Nanobody mutations at the interface with YafQ

The target is the bacterial mRNA interferase YafQ: MLTPVYTRQFERDTKRMKKRGKNLDKLKIIIRSIVSEEPLDAIHRDHKLIGNWKGRRECHIETDWLLIYMVESDRVVFERTGTHSDLFQL

The starting nanobody, numbered sequentially along its chain, is: EVQLVESGGGLVKPGGSLRLSCAASGFTFSDYAMAWFRQAPGKEREFVSAIFTFGLTLYADSVKGRFTISRDNAKNSLYLQMNSLRAEDTAVYYCARYDFTSEGGEPVEKDYWGQGTLVTVSS

Here is the predicted structure of the unmutated complex.
């Protein structure tokens, strides 16, 4: 079990997604699995990021709703959540 | 100045219940995720439970199904309902506020948790 940590930007990102009408229960389920070190279902397409995001992981809450997080030795940092456009300026 | 004051600890028999409280002051309580940690004699501090501002609750595997975290933002208070207590739950329990990290920081710092409240589970 990892100690959960989050960033100020993650807090703002979750508020934005709530205002957009997204179901935060979907986010909560994925966060619980990550904190418990349980494998995510394949539909979430969890994978490592590269380049400027090296060291982070990304998974899909929905097709265009992402979670970016970083696993450290005894903790997990939830850094960002949002659409591809929100996170990658696509 | 941030202050967190825990209460509600005590001596209880195995299988019993306790409700811990944490009174918070010196910050906008509703803006922060909050947590409970515990430290048994001779052991490192360990995570017990957290409650996030968006309603996510998280539990250590050892307490799932027995402990319930809650908060009352109007009273600036955090709670831990502990049911089906076991001898291994004996520890000092600490209320903690999550610190905002720029990247890679600690989830809480010493200045953001209180003196703790002792829970003893014994026959």
């Amino acid at each position: 079990m990892l100690t959960p940590v989050y960033t100020r930007q993650f807090e703002r990102d979750t508020k934005r997604m709530k205002k957009r009408g997204k179901n935060l229960d979907k986010l909560k389920i994925i966060i619980r699995s990550i904190v418990s070190e349980e494998p995510l279902d394949a539909i979430h397409r969890d994978h490592k990021l590269i380049g400027n995001w090296k060291g982070r992981r990304e998974c899909h809450i929905e097709t265009d709703w992402l979670l970016i997080y970083m696993v450290e030795s005894d903790r997990v940092v939830f850094e960002r959540t949002g659409t591809h456009s929100d996170l990658f300026q696509l | 100045e941030v202050q967190l004051v825990e209460s509600g600890g005590g001596l209880v028999k195995p299988g019993g219940s306790l409700r811990l409280s944490c009174a918070a002051s010196g910050f906008t309580f509703s803006d922060y995720a909050m947590a409970w940690f515990r430290q048994a004699p001779g052991k490192e501090r360990e995570f017990v439970s957290a409650i996030f501002t968006f309603g996510l609750t998280l539990y250590a595997d050892s307490v799932k199904g027995r402990f319930t975290i809650s908060r009352d933002n109007a009273k600036n208070s955090l709670y831990l309902q502990m049911n089906s207590l076991r001898a291994e739950d004996t520890a000092v329990y600490y209320c903690a506020r999550y610190d905002f990290t720029s990247e890679g920081g600690e989830p809480v710092e010493k200045d953001y948790w209180g003196q703790g409240t002792l829970v003893t589970v014994s026959s």

Structures and outcomes here are computed rather than measured, so every verdict on binding is a prediction from scoring a modelled interface.

Round 1 tries p.Leu58Tyr in the binder's CDR2, where leucine rests against target Pro4, Ile31 and Arg32. The modelled interface deteriorates sharply, and the starting design remains the parent sequence. No reliable pose emerges, possibly because a phenol ring is too bulky for this spot.

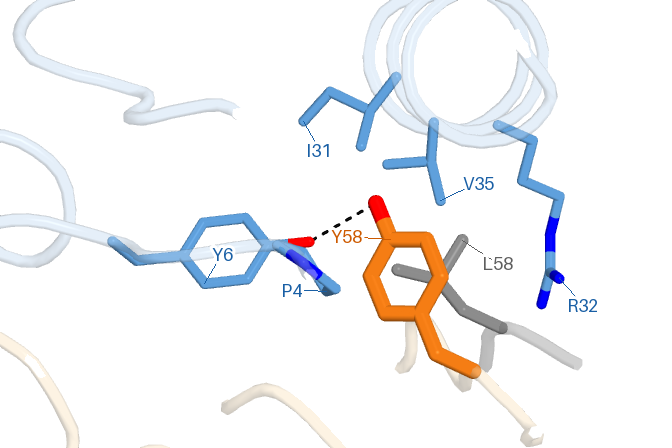
The p.Leu58Tyr site, with the old side chain gray, the new one orange, and target residues including Pro4, Ile31 and Arg32 blue. Each close-up shows one of several predicted models, with close polar atoms joined by dashes; the text counts only contacts that most of the models share.

Round 2 makes p.Thr101Trp in CDR3, where threonine only grazes target Arg8. Predicted binding is about the same, and the mutation is dropped. Tryptophan reaches target Val5, but that extra hydrophobic contact apparently adds little.

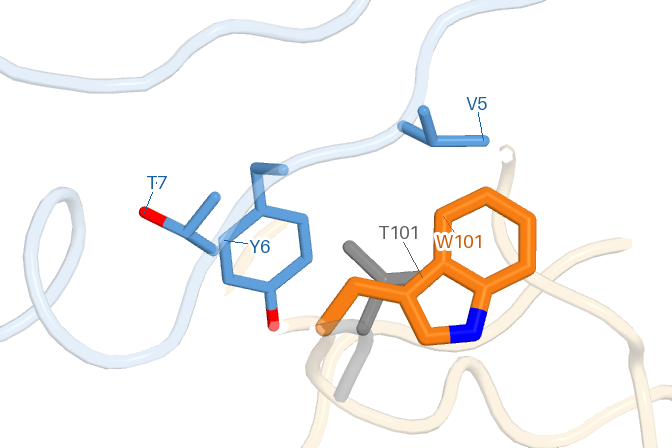
The p.Thr101Trp mutation beside target Val5, Tyr6 and Thr7.

Round 3 tests p.Tyr98Arg in CDR3. The tyrosine lies along target Pro4, Val5 and Tyr6 and hydrogen-bonds to the Pro4 backbone. The modelled interface improves, making this the parent sequence. Arginine keeps the Val5 contact but sits near the like charge of target Arg75, so its own contacts do not explain the gain. The cause may be the accompanying shift in pose: binder Tyr32 now touches and hydrogen-bonds to target Arg8, and framework Phe47 reaches target Thr3, while binder Phe100 leaves target Tyr6 and Arg8.

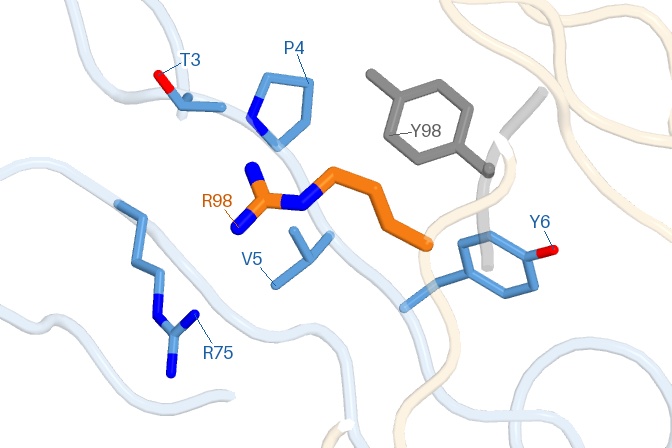
The p.Tyr98Arg mutation with target Pro4, Val5, Tyr6 and Arg75.

Round 4 introduces p.Leu58Pro, replacing a leucine that now contacts target Pro4 and Arg32. The variant is a far poorer predicted binder and is discarded. It cannot be placed convincingly on the target. Proline has less reach and lacks a backbone NH, so it may both lose contact and distort the local backbone.

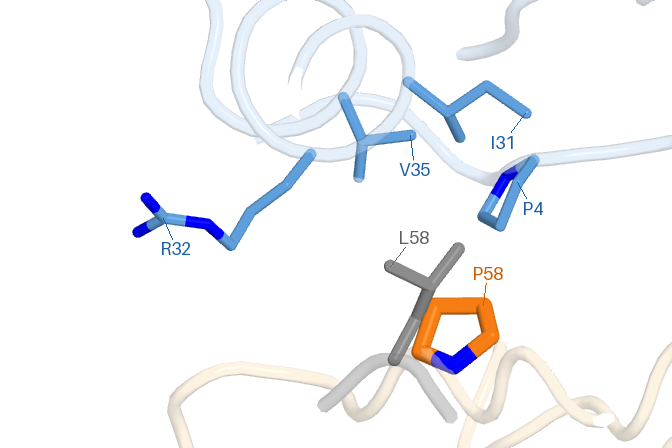
The p.Leu58Pro mutation near target Pro4, Ile31 and Arg32.

Round 5 combines p.Leu58Val + p.Glu109Asp. The leucine touches target Pro4 and Arg32, and the CDR3 glutamate forms a salt bridge with target Arg75. The modelled interaction gets weaker, so neither is kept. Aspartate preserves the bridge, whereas valine holds Pro4 but loses Arg32. The shorter hydrophobic side chain is the likelier cause, though the pair does not isolate it.

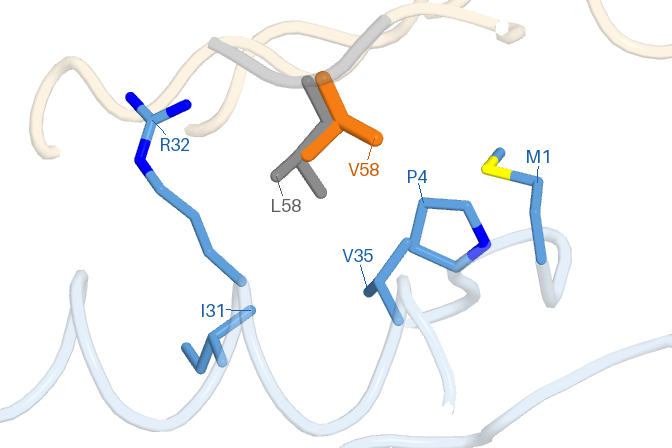
The p.Leu58Val mutation with target Pro4, Ile31, Arg32 and Val35.

Round 6 makes p.Leu56Glu in CDR2, where leucine lies against Lys28, Ile31 and Arg32 on a target helix. This is predicted to diminish binding greatly, and the parent sequence stands. There is no trustworthy pose to inspect. Lysine and arginine have long hydrocarbon stems, and covering those and the isoleucine probably matters more here than offering an opposite charge.

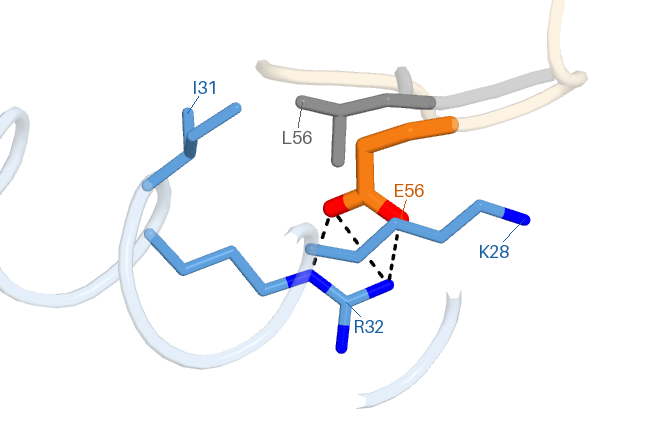
The p.Leu56Glu mutation beside target Lys28, Ile31 and Arg32.

Round 7 pairs p.Phe52Gln + p.Thr57Glu in CDR2. The phenylalanine contacts target Tyr6, and the threonine just brushes target Arg32. The pair is far inferior by the score and is rejected. No dependable complex is modelled. Losing the aromatic contact with Tyr6 is a plausible reason, but either mutation could be responsible.

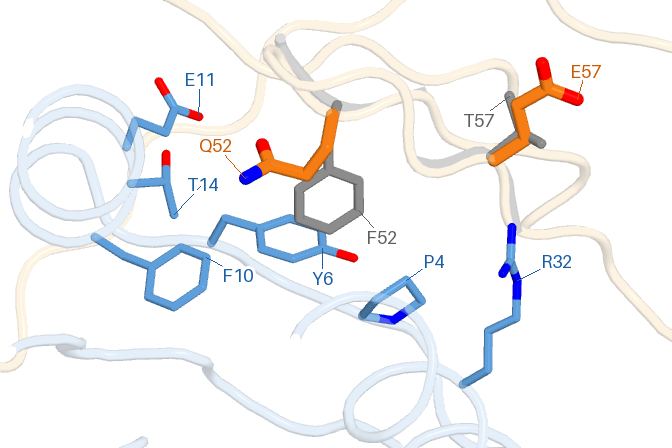
The p.Phe52Gln + p.Thr57Glu pair with target Pro4, Tyr6, Phe10 and Arg32.

Round 8 tries p.Phe100Tyr in CDR3, where the ring meets target Val5, Arg75 and Val77. The modelled interaction is essentially unchanged, so phenylalanine stays. Tyrosine touches target Val5, Thr7 and Val77. Elsewhere, binder Asp31 gains a salt bridge to target Arg8, and binder Thr53 a backbone hydrogen bond to target Glu11. The hydroxyl seems tolerated, although the added polar contacts bring no clear benefit.

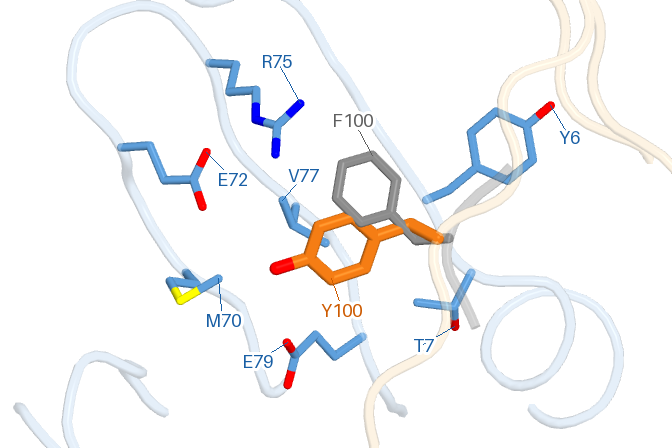
The p.Phe100Tyr mutation among target Thr7, Arg75 and Val77.

Round 9 tests p.Ala33Gln in CDR1. The alanine sits against target Tyr6 and makes a backbone hydrogen bond to it. The modelled interaction gets much weaker, and alanine is retained. The variant has no credible pose, perhaps because such a close backbone approach leaves room for only a small side chain.

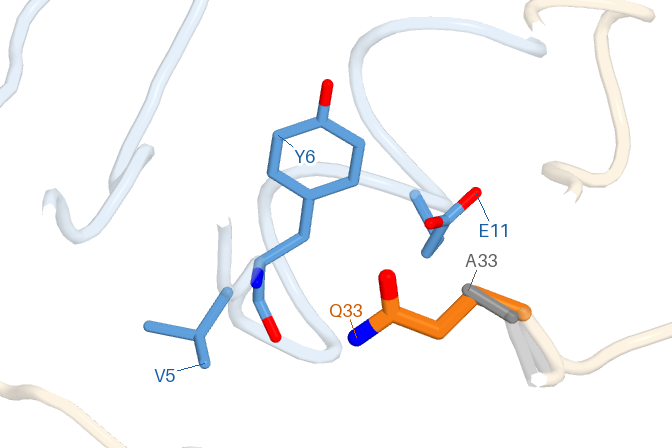
The p.Ala33Gln mutation near target Val5, Tyr6 and Glu11.

Round 10 makes p.Pro107Leu in CDR3, where proline has only a glancing contact with target Arg56. The mutation is predicted to boost binding and joins Arg98 in the parent sequence. Leucine settles against target Met70 and Val77, while binder Phe100 gives up Val77. Better coverage of this hydrophobic patch is a likely reason, and removing proline may also let the loop adjust.

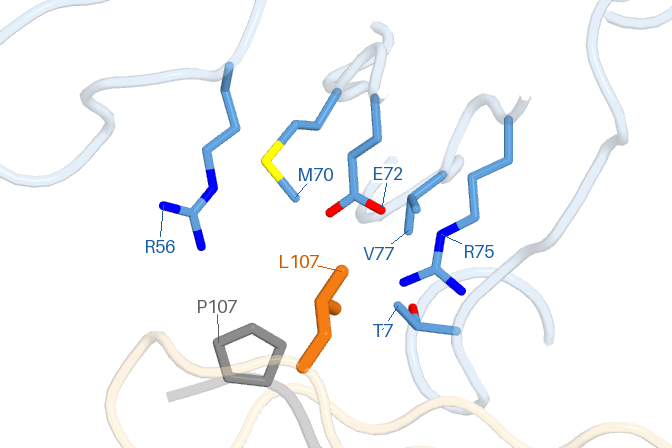
The p.Pro107Leu mutation with target Arg56, Met70 and Val77.

Round 11 combines p.Phe54Tyr + p.Thr101Asn. The CDR2 phenylalanine nestles among target Phe10, Thr14, Leu24, Leu27 and Lys28, with a backbone hydrogen bond to Lys28, and the threonine leans on target Arg8. The result is a much poorer predicted binder, and both are dropped. Its placement is uncertain. A hydroxyl in that largely nonpolar pocket could be costly, though this round cannot separate the two mutations.

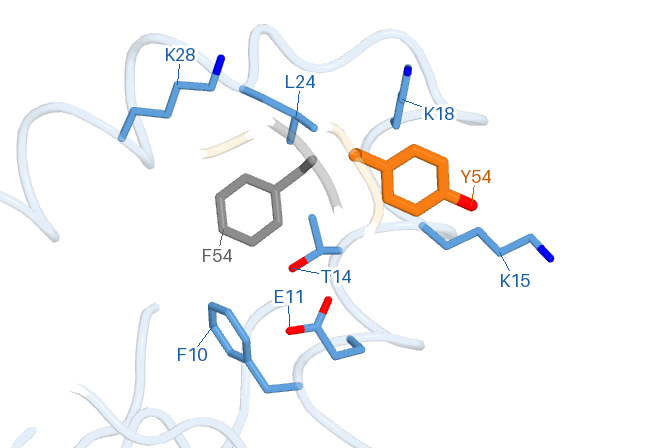
The p.Phe54Tyr mutation among target Phe10, Thr14, Leu24 and Lys28.

Round 12 tries p.Phe54Leu + p.Arg98Tyr. The phenylalanine occupies the same pocket, and the arginine lies near target Arg75. The modelled interface deteriorates severely, leaving the parent sequence unchanged. Again no pose is reliable. Leucine may underfill the pocket, but the pair also undoes round 3, so the blame cannot be assigned to one position.

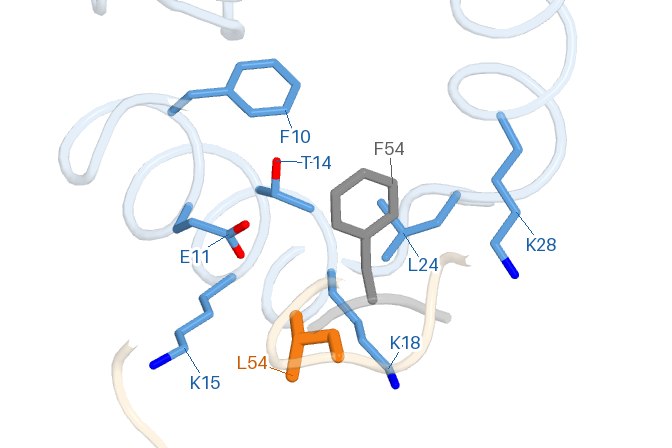
The p.Phe54Leu mutation with target Phe10, Thr14, Leu24 and Lys28.

Round 13 pairs p.Thr53Ser + p.Arg98Gln. The CDR2 threonine scarcely reaches target Glu11, and the arginine still neighbours target Arg75. The variant is about level by the score and is not adopted. Serine makes side-chain and backbone hydrogen bonds to Glu11, while glutamine skims target Val5 and Tyr6. Binder Phe100 moves its backbone pairing from target Arg8 to Tyr6 and trades Thr7 for Val77, binder Leu107 gains target Glu79, and binder Phe54 loses its hydrogen bond to target Lys28. These gains and losses may simply cancel.

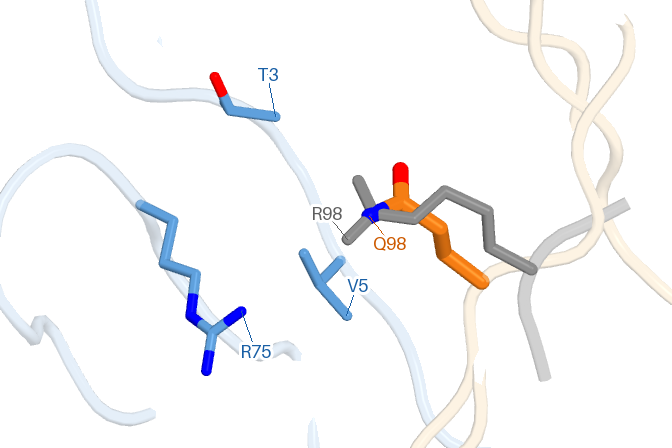
The p.Arg98Gln mutation beside target Thr3, Val5 and Arg75.

Round 14 introduces p.Asp99Val + p.Thr101Glu in CDR3, where both original residues contact target Arg8. The modelled interaction gets much stronger, and both enter the parent sequence. Valine spans target Tyr6, Thr7 and Arg8, while glutamate lies against Arg8 without a salt bridge. Binder Asp31 gains a backbone hydrogen bond to target Arg8. Binder Phe100 pairs its backbone with that of target Tyr6 and takes target Val77 back from binder Leu107. Valine's preference for extended backbones may help this pairing, and glutamate may suit the nearby positive charge, but neither can be credited alone.

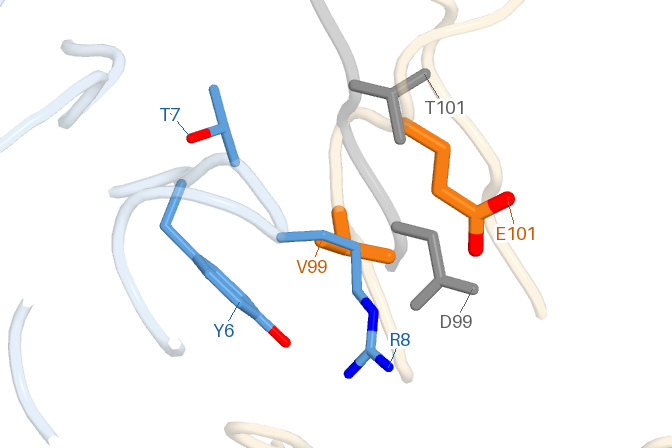
The p.Asp99Val + p.Thr101Glu pair along target Tyr6, Thr7 and Arg8.

Round 15 tests p.Tyr32Ile + p.Arg98Lys. The CDR1 tyrosine rests on target Arg8, and the arginine is close to target Arg75. The pair is inferior by the score and is set aside. Isoleucine still touches Arg8, and lysine only brushes target Val5 and Tyr6. Around target Arg8, binder Glu101 gains a salt bridge, but binder Asp31 loses its backbone hydrogen bond and binder Arg97 brings a like charge close. Those costs may outweigh the bridge, whichever mutation causes them.

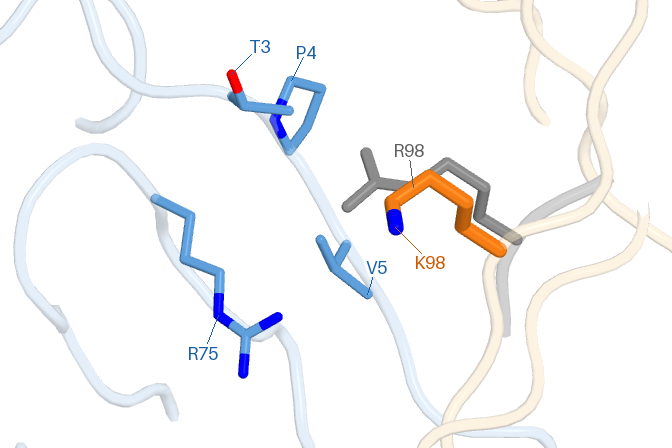
The p.Arg98Lys mutation near target Thr3, Pro4, Val5 and Arg75.

Round 16 makes p.Asp31Thr in CDR1. The aspartate has a backbone hydrogen bond to target Arg8 and a salt bridge with target Lys15. Predicted binding hardly moves, and the parent sequence is kept. Threonine preserves the backbone bond and loses the bridge, suggesting that this charge pair contributes little.

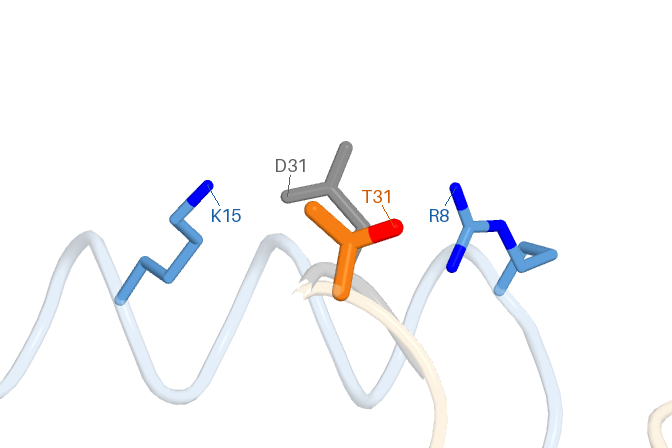
The p.Asp31Thr mutation with target Arg8 and Lys15.

Round 17 tries p.Phe54Tyr alone, in the pocket formed by target Phe10, Thr14, Leu24, Leu27 and Lys28. It is predicted to diminish binding sharply and is rejected. Tyrosine keeps only Thr14 and Leu24, and the backbone hydrogen bond to Lys28 disappears. Binder Phe52 also leaves target Tyr6, although binder Thr57 gains a backbone hydrogen bond to target Arg32. The hydroxyl probably stops the ring from seating, which could be enough to account for round 11 too.

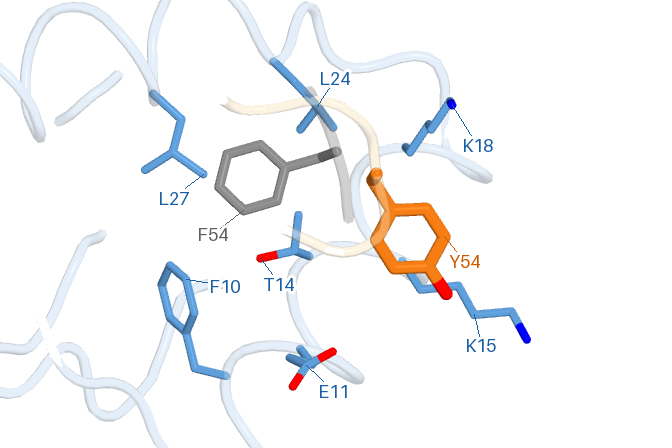
The p.Phe54Tyr mutation beside target Phe10, Thr14, Leu24 and Leu27.

The best design overall comes from round 14 and is a far better predicted binder than the start, with a confidently modelled interface. It carries p.Tyr98Arg + p.Asp99Val + p.Thr101Glu + p.Pro107Leu.

Its sequence is: EVQLVESGGGLVKPGGSLRLSCAASGFTFSDYAMAWFRQAPGKEREFVSAIFTFGLTLYADSVKGRFTISRDNAKNSLYLQMNSLRAEDTAVYYCARRVFESEGGELVEKDYWGQGTLVTVSS

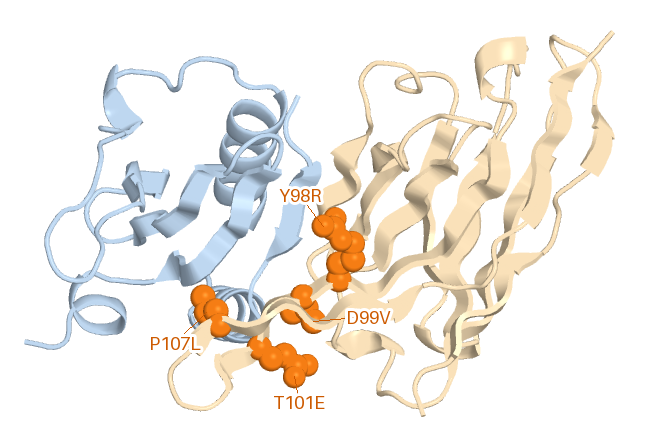
The whole final complex, with the target pale blue, the binder pale orange, and side chains that differ from the start as orange spheres.

Against YafQ's helices, the predictions favor closely fitted hydrophobic side chains in CDR2: Phe54 in the pocket, Leu56 across target Lys28, Ile31 and Arg32, and Leu58 between target Pro4 and Arg32. Beside target Tyr6 they favor a small residue at binder position 33 and probably an aromatic one at 52, although Phe52 is changed only in a pair. Framework Phe37 and Phe47 cover the target's N-terminus but are untested.

In CDR3, the predictions favor Val99 and Glu101 together, an aromatic residue at 100 with its backbone paired to target Tyr6 and Arg8, and leucine over proline at 107. Arginine is preferred to tyrosine at 98, possibly through its effect on the pose, and either acidic residue at 109 can bridge to target Arg75.

The predictions argue against giving the binder tyrosine at 54, glutamate at 56, tyrosine or proline at 58, or glutamine at 33. Although this face of the target has many basic residues, the models appear to reward snug nonpolar contact and backbone hydrogen bonding more consistently than charge matching.